Engineer: What surface does the nanobody cover? The target is an IDEAL domain-containing protein from Halobacillus.

Target sequence: MNDQEKEKFDQLLSSLRKAKSMEETRFYFDLIQDYLNTLQIEKGSVYKRMNAEELMQFEILKQQMLAASDKKEVTYFEKQIHDLITRVNLSKT

Starting nanobody: QVQLQESGGGLVQAGDSLRLSCAASGRTFGIPYMGWFRQAPGKEREFVAASGTKTFITDSVKGRFTISRNNAKNTVYLQMNSLKPEDTAVYYCVAFVFTTNYSTSPLLAYDYWGQGTQVTVSS

Predicted structure:
């Protein structure tokens, strides 16, 4: 993920954090997943840059965020996802 | 550029139905997400519904509002049934687009917003 793509990804994560309802949260999460999948098809994805432990953690965090019952839980797991992606990008540049 | 044009708003009575439409024009080479936000006077804008890989409808309107799309026309619809005074707001259409011209160009997410259409529900 280059700097411009990371900037747009961070903007989508900001929208997710600012979401005021669980359905808006689920919408932005689905949007972010589709954006990452589109990146995978066209440019490669963060999935391909992750080792086996990072991939497992990423999938666990996604499942936990999808299962979240309130906004505090979503924010907690979103932060964990963001930190993981940032570490993967920094370790690979 | 994507331009969004809402239509179908107006003044109705509680219990009535309205159907909002939003047509996208310009460069409309597949719009992955289209949806609706609303803003009541003195309140922050709130999410209503979106159509993408699946549909999303906020709890306060679930069972009363339905979202659908005609992808051939790049048009999203919001069917609003059993309208309540609390539904009074400006309804904004939104579209999210992922775009790149070349494989080496960044793939960027853009959001486009309509000018809004007023829905007023009197008791």
């Amino acid at each position: 993920m280059n700097d411009q793509e990371k900037e747009k990804f961070d903007q989508l994560l900001s929208s997710l954090r600012k979401a005021k309802s669980m359905e808006e949260t689920r919408f932005y999460f689905d949007l972010i997943q589709d954006y990452l999948n589109t990146l995978q098809i066209e440019k490669g994805s963060v999935y391909k840059r992750m080792n086996a432990e990072e991939l497992m953690q990423f999938e666990i965090l996604k499942q936990q965020m999808l299962a979240a019952s309130d906004k505090k839980e979503v924010t907690y797991f979103e932060k964990q996802i963001h930190d993981l992606i940032t570490r993967v990008n920094l370790s690979k540049t | 550029q994507v331009q969004l044009q809402e239509s179908g708003g107006g003044l109705v009575q509680a219990g009535d139905s309205l159907r909002l439409s939003c047509a996208a024009s310009g460069r409309t080479f597949g719009i992955p997400y289209m949806g609706w936000f609303r803003q009541a006077p003195g309140k922050e804008r709130e999410f209503v519904a979106a159509s993408g890989t699946k549909t999303f409808i906020t709890d306060s309107v679930k069972g009363r509002f339905t979202i659908s799309r005609n992808n051939a026309k790049n048009t999203v619809y919001l069917q609003m049934n059993s309208l309540k005074p609390e539904d009074t707001a400006v309804y904004y259409c939104v579209a999210f687009v992922f775009t790149t011209n070349y494989s080496t160009s960044p793939l960027l997410a853009y959001d486009y917003w309509g000018q809004g259409t007023q829905v007023t529900v009197s008791s």

Analyst: It covers a mostly helical face, where the target's Phe27, Tyr28, Leu31 and Tyr35 form a hydrophobic strip flanked by the acidic Glu23, Asp30 and Asp34. CDR1, CDR2 and the framework gather around the Phe27 end, while CDR3 reaches toward the target's Lys43 and N-terminal helix. Numbering is sequential along each chain, with no antibody scheme. All structures and outcomes here are computed, not measured.

Engineer: Each candidate is compared with the parent, the best design so far. What does L107I do in CDR3?

Analyst: It is predicted to bind better and becomes the parent. Both residues make backbone hydrogen bonds to the target's Glu5 and Tyr35 and lie against Thr38 and Leu39. Isoleucine trades side-chain contact with Tyr35 for Glu42 and Lys43, so its branching may suit this stretch of helix, although the binder's Tyr33 loses touch with the target's Leu31 and Asp34.

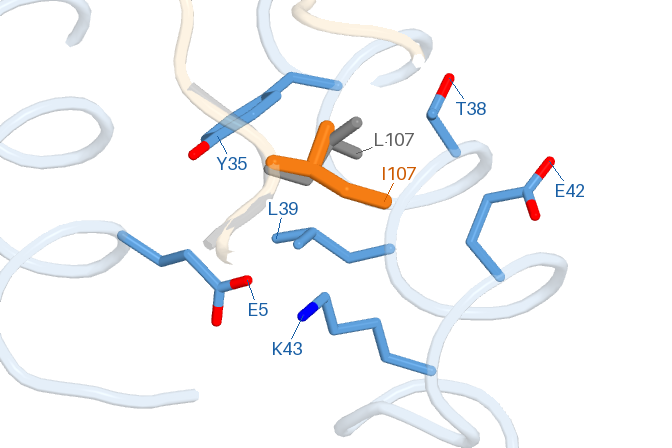
L107I beside target Glu5, Tyr35, Thr38, Leu39, Glu42 and Lys43, with the old side chain gray, the new one orange and target residues blue. These views use one predicted model apiece and draw its polar contacts as dashes; the description keeps to bonds found in a majority of the models.

Engineer: And A109E, along the same loop?

Analyst: The calculation strongly disfavors it. Alanine rests against the target's Tyr35, whereas the glutamate candidate has no reliable pose. A charged group is probably hard to accommodate in this hydrophobic spot.

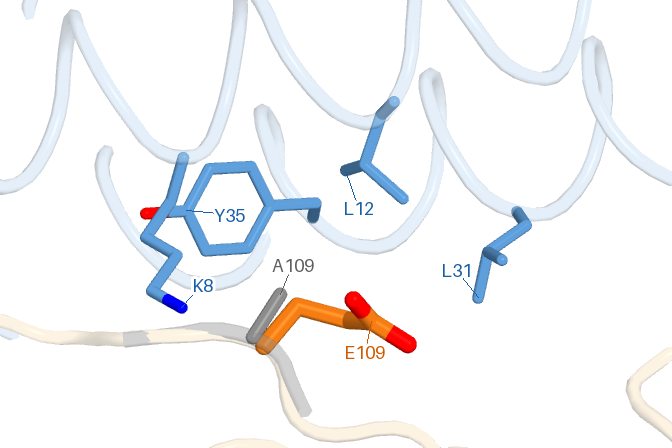
A109E with target Lys8, Leu12, Leu31 and Tyr35.

Engineer: What about L108V, between those positions?

Analyst: The predicted effect is negative. Leucine spans the target's Gln4, Glu5 and Lys8, but valine reaches only Gln4. The extra length seems necessary to cover the N-terminal helix.

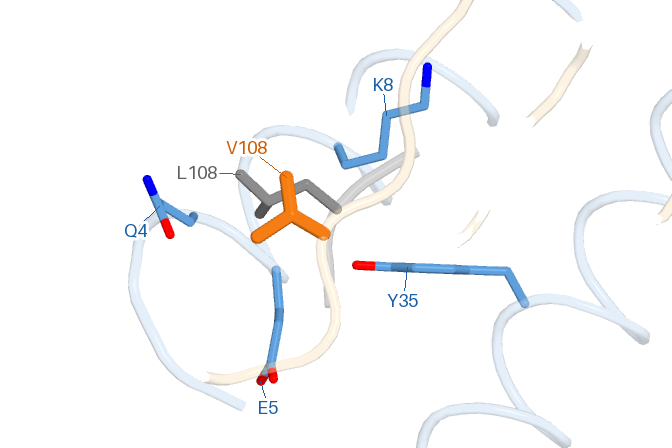
L108V with target Gln4, Glu5, Lys8 and Tyr35.

Engineer: How does Y33R fare in CDR1?

Analyst: It is predicted to bind worse. Tyrosine contacts the target's Phe27 and hydrogen-bonds to Asp30. Arginine keeps Phe27, adds Leu31 and forms a salt bridge with Asp34, but leaves Asp30. The binder's Lys54 also loses its salt bridge to Asp30, and despite some gains elsewhere, those losses may outweigh the new pairing.

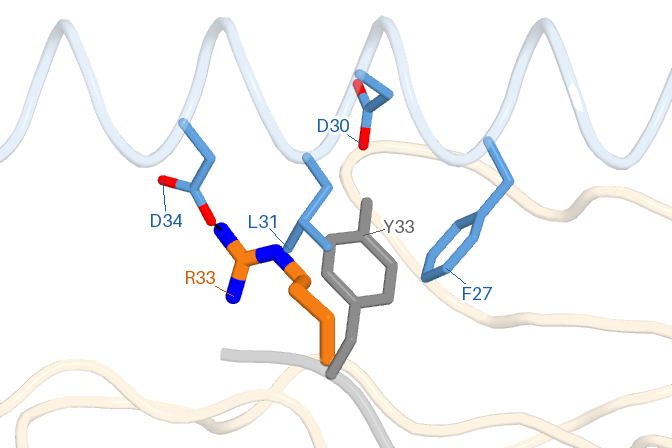
Y33R with target Phe27, Asp30, Leu31 and Asp34.

Engineer: And P32R, next door?

Analyst: This substitution is computed to be favorable and is carried forward. Proline has no consistent contact with the target, while arginine forms a salt bridge with Asp34. The gain plausibly comes from pairing that acid from a position with no contacts to give up.

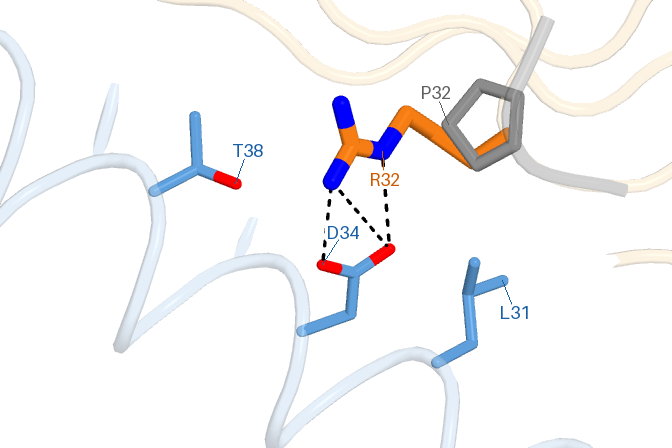
P32R with target Leu31, Asp34 and Thr38, the old binder overlaid on the new pose.

Engineer: In CDR2, what comes of F56Y?

Analyst: Predicted binding is about the same, so the parent stays. Either ring lies against the target's Glu23, Arg26, Phe27 and Asp30. The added hydroxyl hydrogen-bonds to Asp30, but the binder's Tyr33 loses its own bond to that residue, which looks like an even exchange.

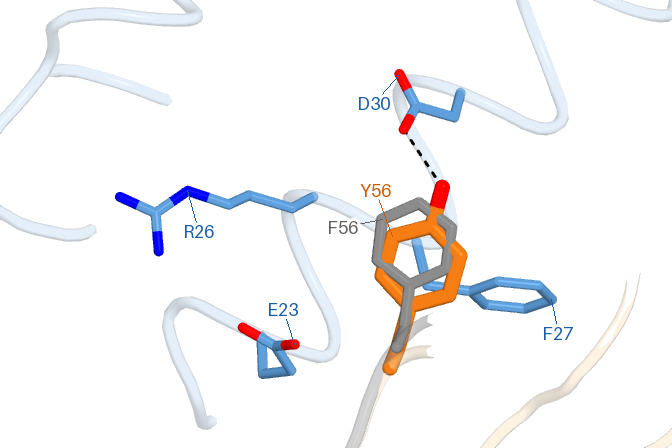
F56Y with target Glu23, Arg26, Phe27 and Asp30.

Engineer: Back in CDR3, what does P106H do?

Analyst: The calculation shows no real preference. Proline sits against the target's Gln4 and Glu5. Histidine hydrogen-bonds to Asn2 and Gln4 but gives up Glu5, so the polar gains may just offset the lost packing.

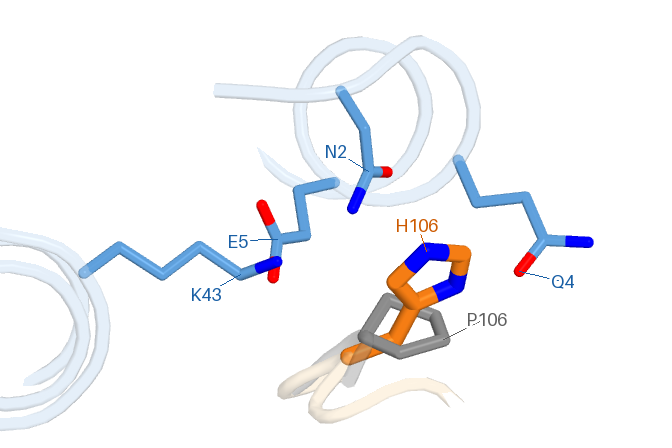
P106H with target Asn2, Gln4, Glu5 and Lys43.

Engineer: How about N101D, also in CDR3?

Analyst: Its predicted effect is neutral. Asparagine only grazes the target's Glu42, and aspartate makes no lasting contact, so the added charge is probably too peripheral to matter.

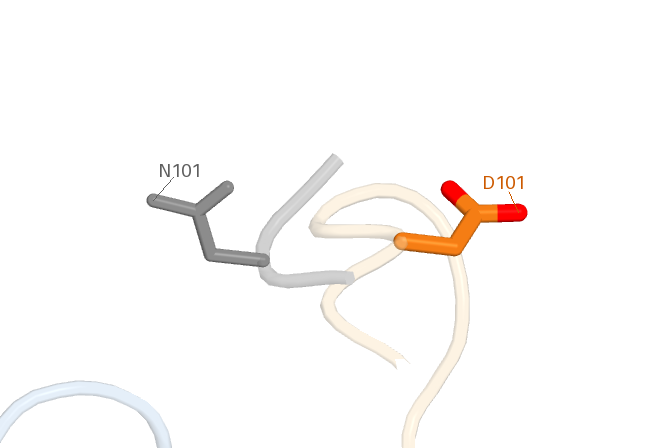
N101D, the old binder overlaid on the new pose, with no target residue near enough to draw.

Engineer: And Y110N, toward the end of that loop?

Analyst: It is predicted to destabilize the complex. Tyrosine lies against the target's Lys8, which the smaller asparagine hardly reaches. The binder's Ile107 and Leu108 also lose contact with the target's Lys43 and Glu5, respectively, suggesting that the ring helps seat the loop.

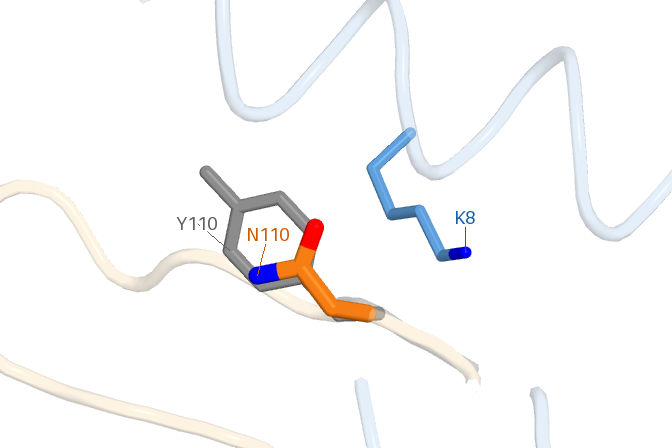
Y110N with target Lys8.

Engineer: What happens with R32Y in CDR1?

Analyst: The predicted effect is strongly negative. Tyrosine still touches the target's Asp34 but cannot form arginine's salt bridge. This suggests that the position benefits from positive charge, and that bulk is no substitute.

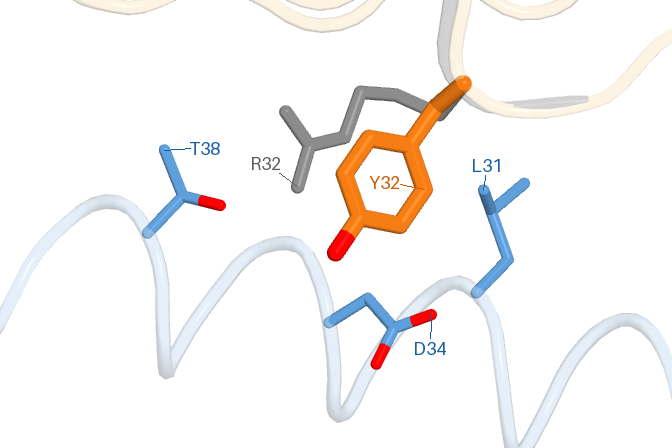
R32Y with target Leu31, Asp34 and Thr38, the old binder overlaid on the new pose.

Engineer: What about T100L in CDR3?

Analyst: It is computed to be highly unfavorable. Leucine settles against the target's Glu42, which threonine merely brushes, and the binder gains contacts with Lys8. However, the binder's Phe96 and Phe98 lose the target's Tyr28 and Thr38, respectively, and Ile107 loses its backbone bond to Tyr35. The larger side chain may shift CDR3 off its central contacts.

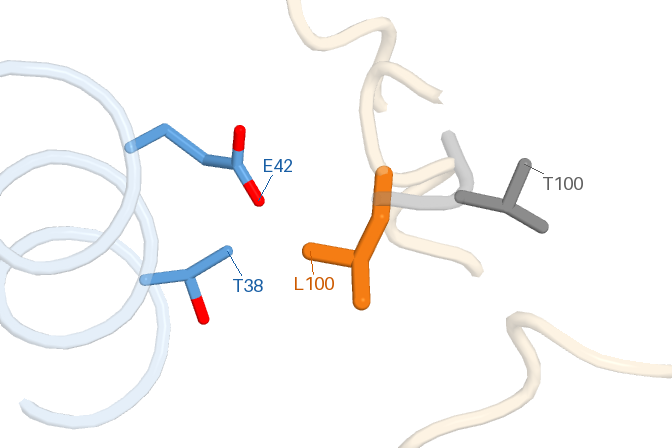
T100L with target Thr38 and Glu42.

Engineer: And Y102W, further along?

Analyst: Predicted binding hardly changes. Tyrosine contacts the target's Phe58, while tryptophan finds no stable partner. That contact may contribute little.

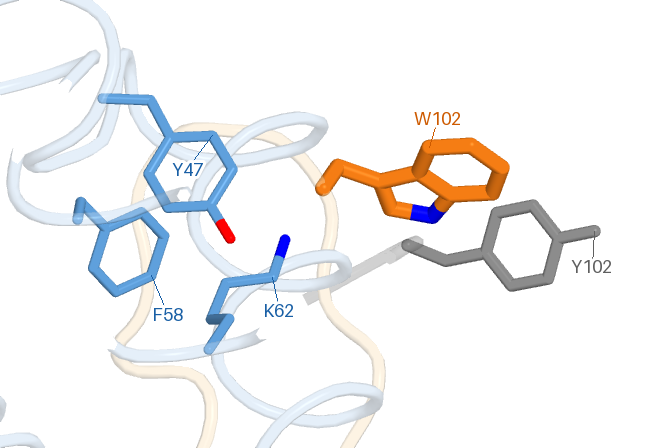
Y102W with target Tyr47, Phe58 and Lys62.

Engineer: How does A109P compare with the parent?

Analyst: The calculation puts them about level. Proline keeps alanine's contact with the target's Tyr35 and adds Lys8 and Leu12, without evident benefit. Taken with the glutamate result, this suggests a site suited to compact, nonpolar residues.

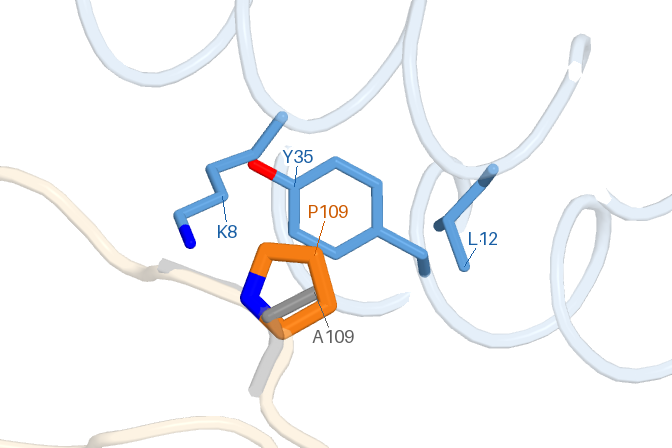
A109P with target Lys8, Leu12 and Tyr35.

Engineer: What does Y33K do in CDR1?

Analyst: It is neither favored nor disfavored by the calculation. Lysine keeps the target's Phe27, adds Leu31 and replaces tyrosine's hydrogen bond with salt bridges to Asp30 and Asp34. Staying engaged with Asp30 may be why it is tolerated where arginine is not.

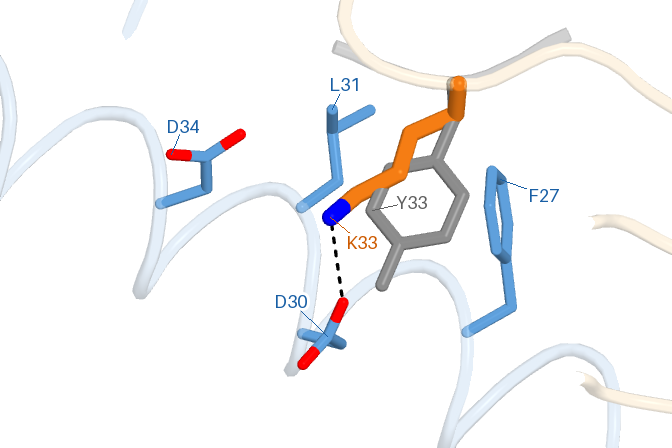
Y33K with target Phe27, Asp30, Leu31 and Asp34.

Engineer: And F56H in CDR2?

Analyst: The predicted effect is negligible. Histidine retains phenylalanine's contacts with the target's Glu23, Arg26 and Phe27, and hydrogen-bonds to Glu23 and Asp30. The binder's Ile57 and Tyr33 lose their bonds to those same acids, which may cancel the gain.

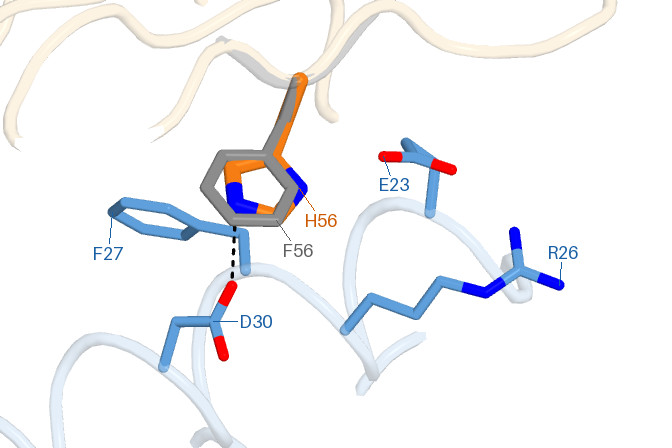
F56H with target Glu23, Arg26, Phe27 and Asp30, the old binder overlaid on the new pose.

Engineer: What about F56L?

Analyst: It is predicted to bind far worse. Leucine keeps the target's Arg26 and Phe27 but loses Glu23 and Asp30. The hydrogen bonds from the binder's Ile57 and Tyr33 disappear here too, and leucine cannot replace them. Since phenylalanine, tyrosine and histidine perform alike, a flat ring spanning the patch appears to be what matters.

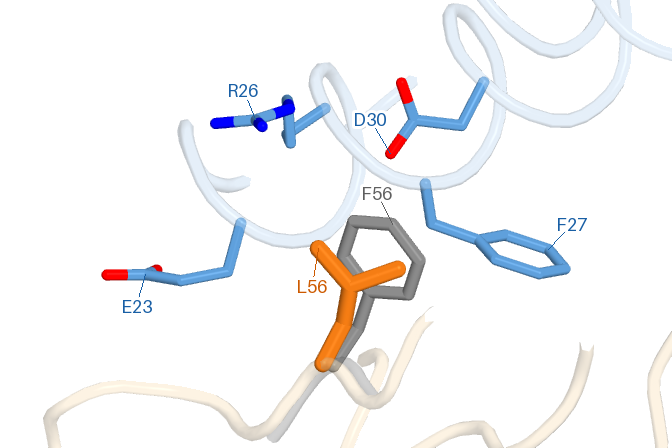
F56L with target Glu23, Arg26, Phe27 and Asp30.

Engineer: In CDR3, how does I107Y fare?

Analyst: The calculation disfavors it. Tyrosine gains a hydrogen bond to the target's Glu42, but loses isoleucine's backbone bond to Glu5 and its contact with Lys43. The binder's Tyr110 also leaves the target's Lys8. The ring may be too bulky for the loop to sit as before.

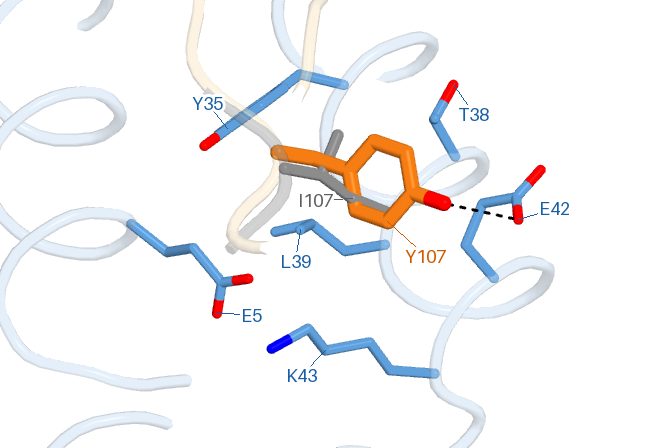
I107Y with target Glu5, Tyr35, Thr38, Leu39, Glu42 and Lys43.

Engineer: And P106S, just before it?

Analyst: It is predicted to stabilize the complex, and this candidate becomes the parent. Serine hydrogen-bonds to the target's Asn2 and Gln4 while keeping proline's contact with Glu5, and the binder's Thr104 gains a bond to Gln4. Histidine bonds to the same partners but loses Glu5, so serine's small size may let it add polar contacts at less cost.

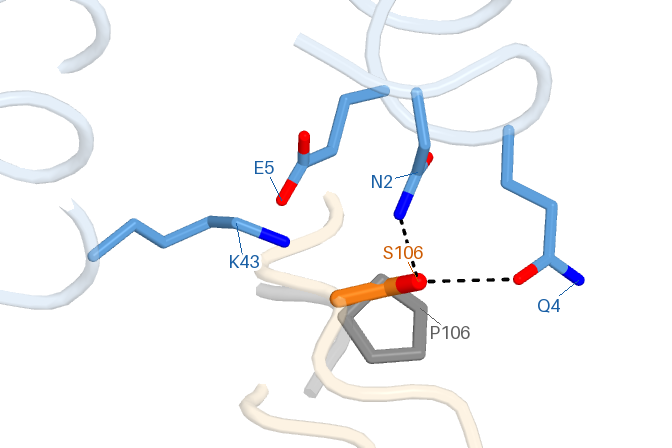
P106S with target Asn2, Gln4, Glu5 and Lys43, the old binder overlaid on the new pose.

Engineer: What does the neighboring S105Y do?

Analyst: Predicted binding stays essentially level, so it is not kept. Tyrosine preserves serine's backbone bond to the target's Lys43, bonds to the backbone of Glu42 and adds packing that extends to Tyr47 and Phe58. The binder's Thr104 loses its bond to the target's Gln4, but the contacts do not fully explain why so much added surface brings no gain.

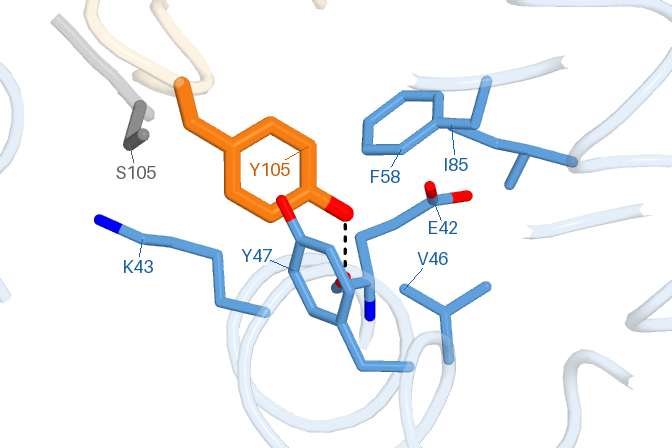
S105Y with target Glu42, Lys43, Val46, Tyr47, Phe58 and Ile85.

Engineer: Which design is best overall?

Analyst: The one carrying L107I, P32R and P106S. It is predicted to bind far better than the start, with a confidently modelled interface.

Final sequence: QVQLQESGGGLVQAGDSLRLSCAASGRTFGIRYMGWFRQAPGKEREFVAASGTKTFITDSVKGRFTISRNNAKNTVYLQMNSLKPEDTAVYYCVAFVFTTNYSTSSILAYDYWGQGTQVTVSS

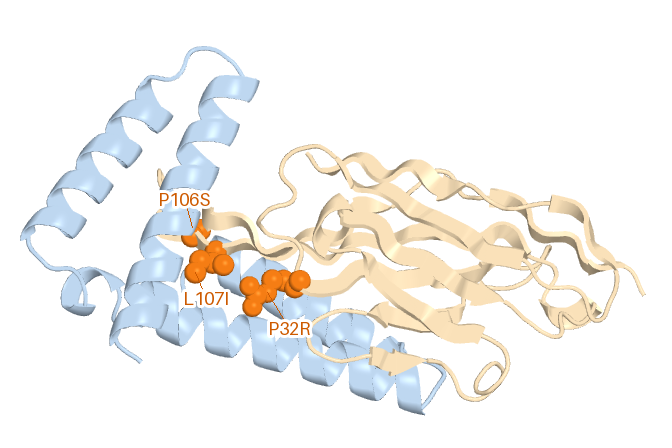
The final complex, with the target pale blue, the binder pale orange and side chains that differ from the start as orange spheres.

Engineer: So what does this target want from a binder?

Analyst: In the models, the binder's Phe47, Phe96 and Phe98 cover the hydrophobic strip, though no candidate varies them. Around that core, the predictions favor arginine at binder position 32 to pair with the target's Asp34, tyrosine or lysine at 33 to engage Phe27 and Asp30, and an aromatic ring at 56. In CDR3 they favor serine at 106 for the target's Asn2 and Gln4, isoleucine at 107 against Thr38 and Leu39, leucine's reach at 108, a compact nonpolar residue at 109 and tyrosine at 110 against Lys8.

The predictions most strongly disfavor tyrosine at binder position 32, leucine at 56 or 100, and glutamate at 109. They also argue against arginine at 33, tyrosine at 107, valine at 108 and asparagine at 110. Overall, they favor new contacts that leave the central ones in place.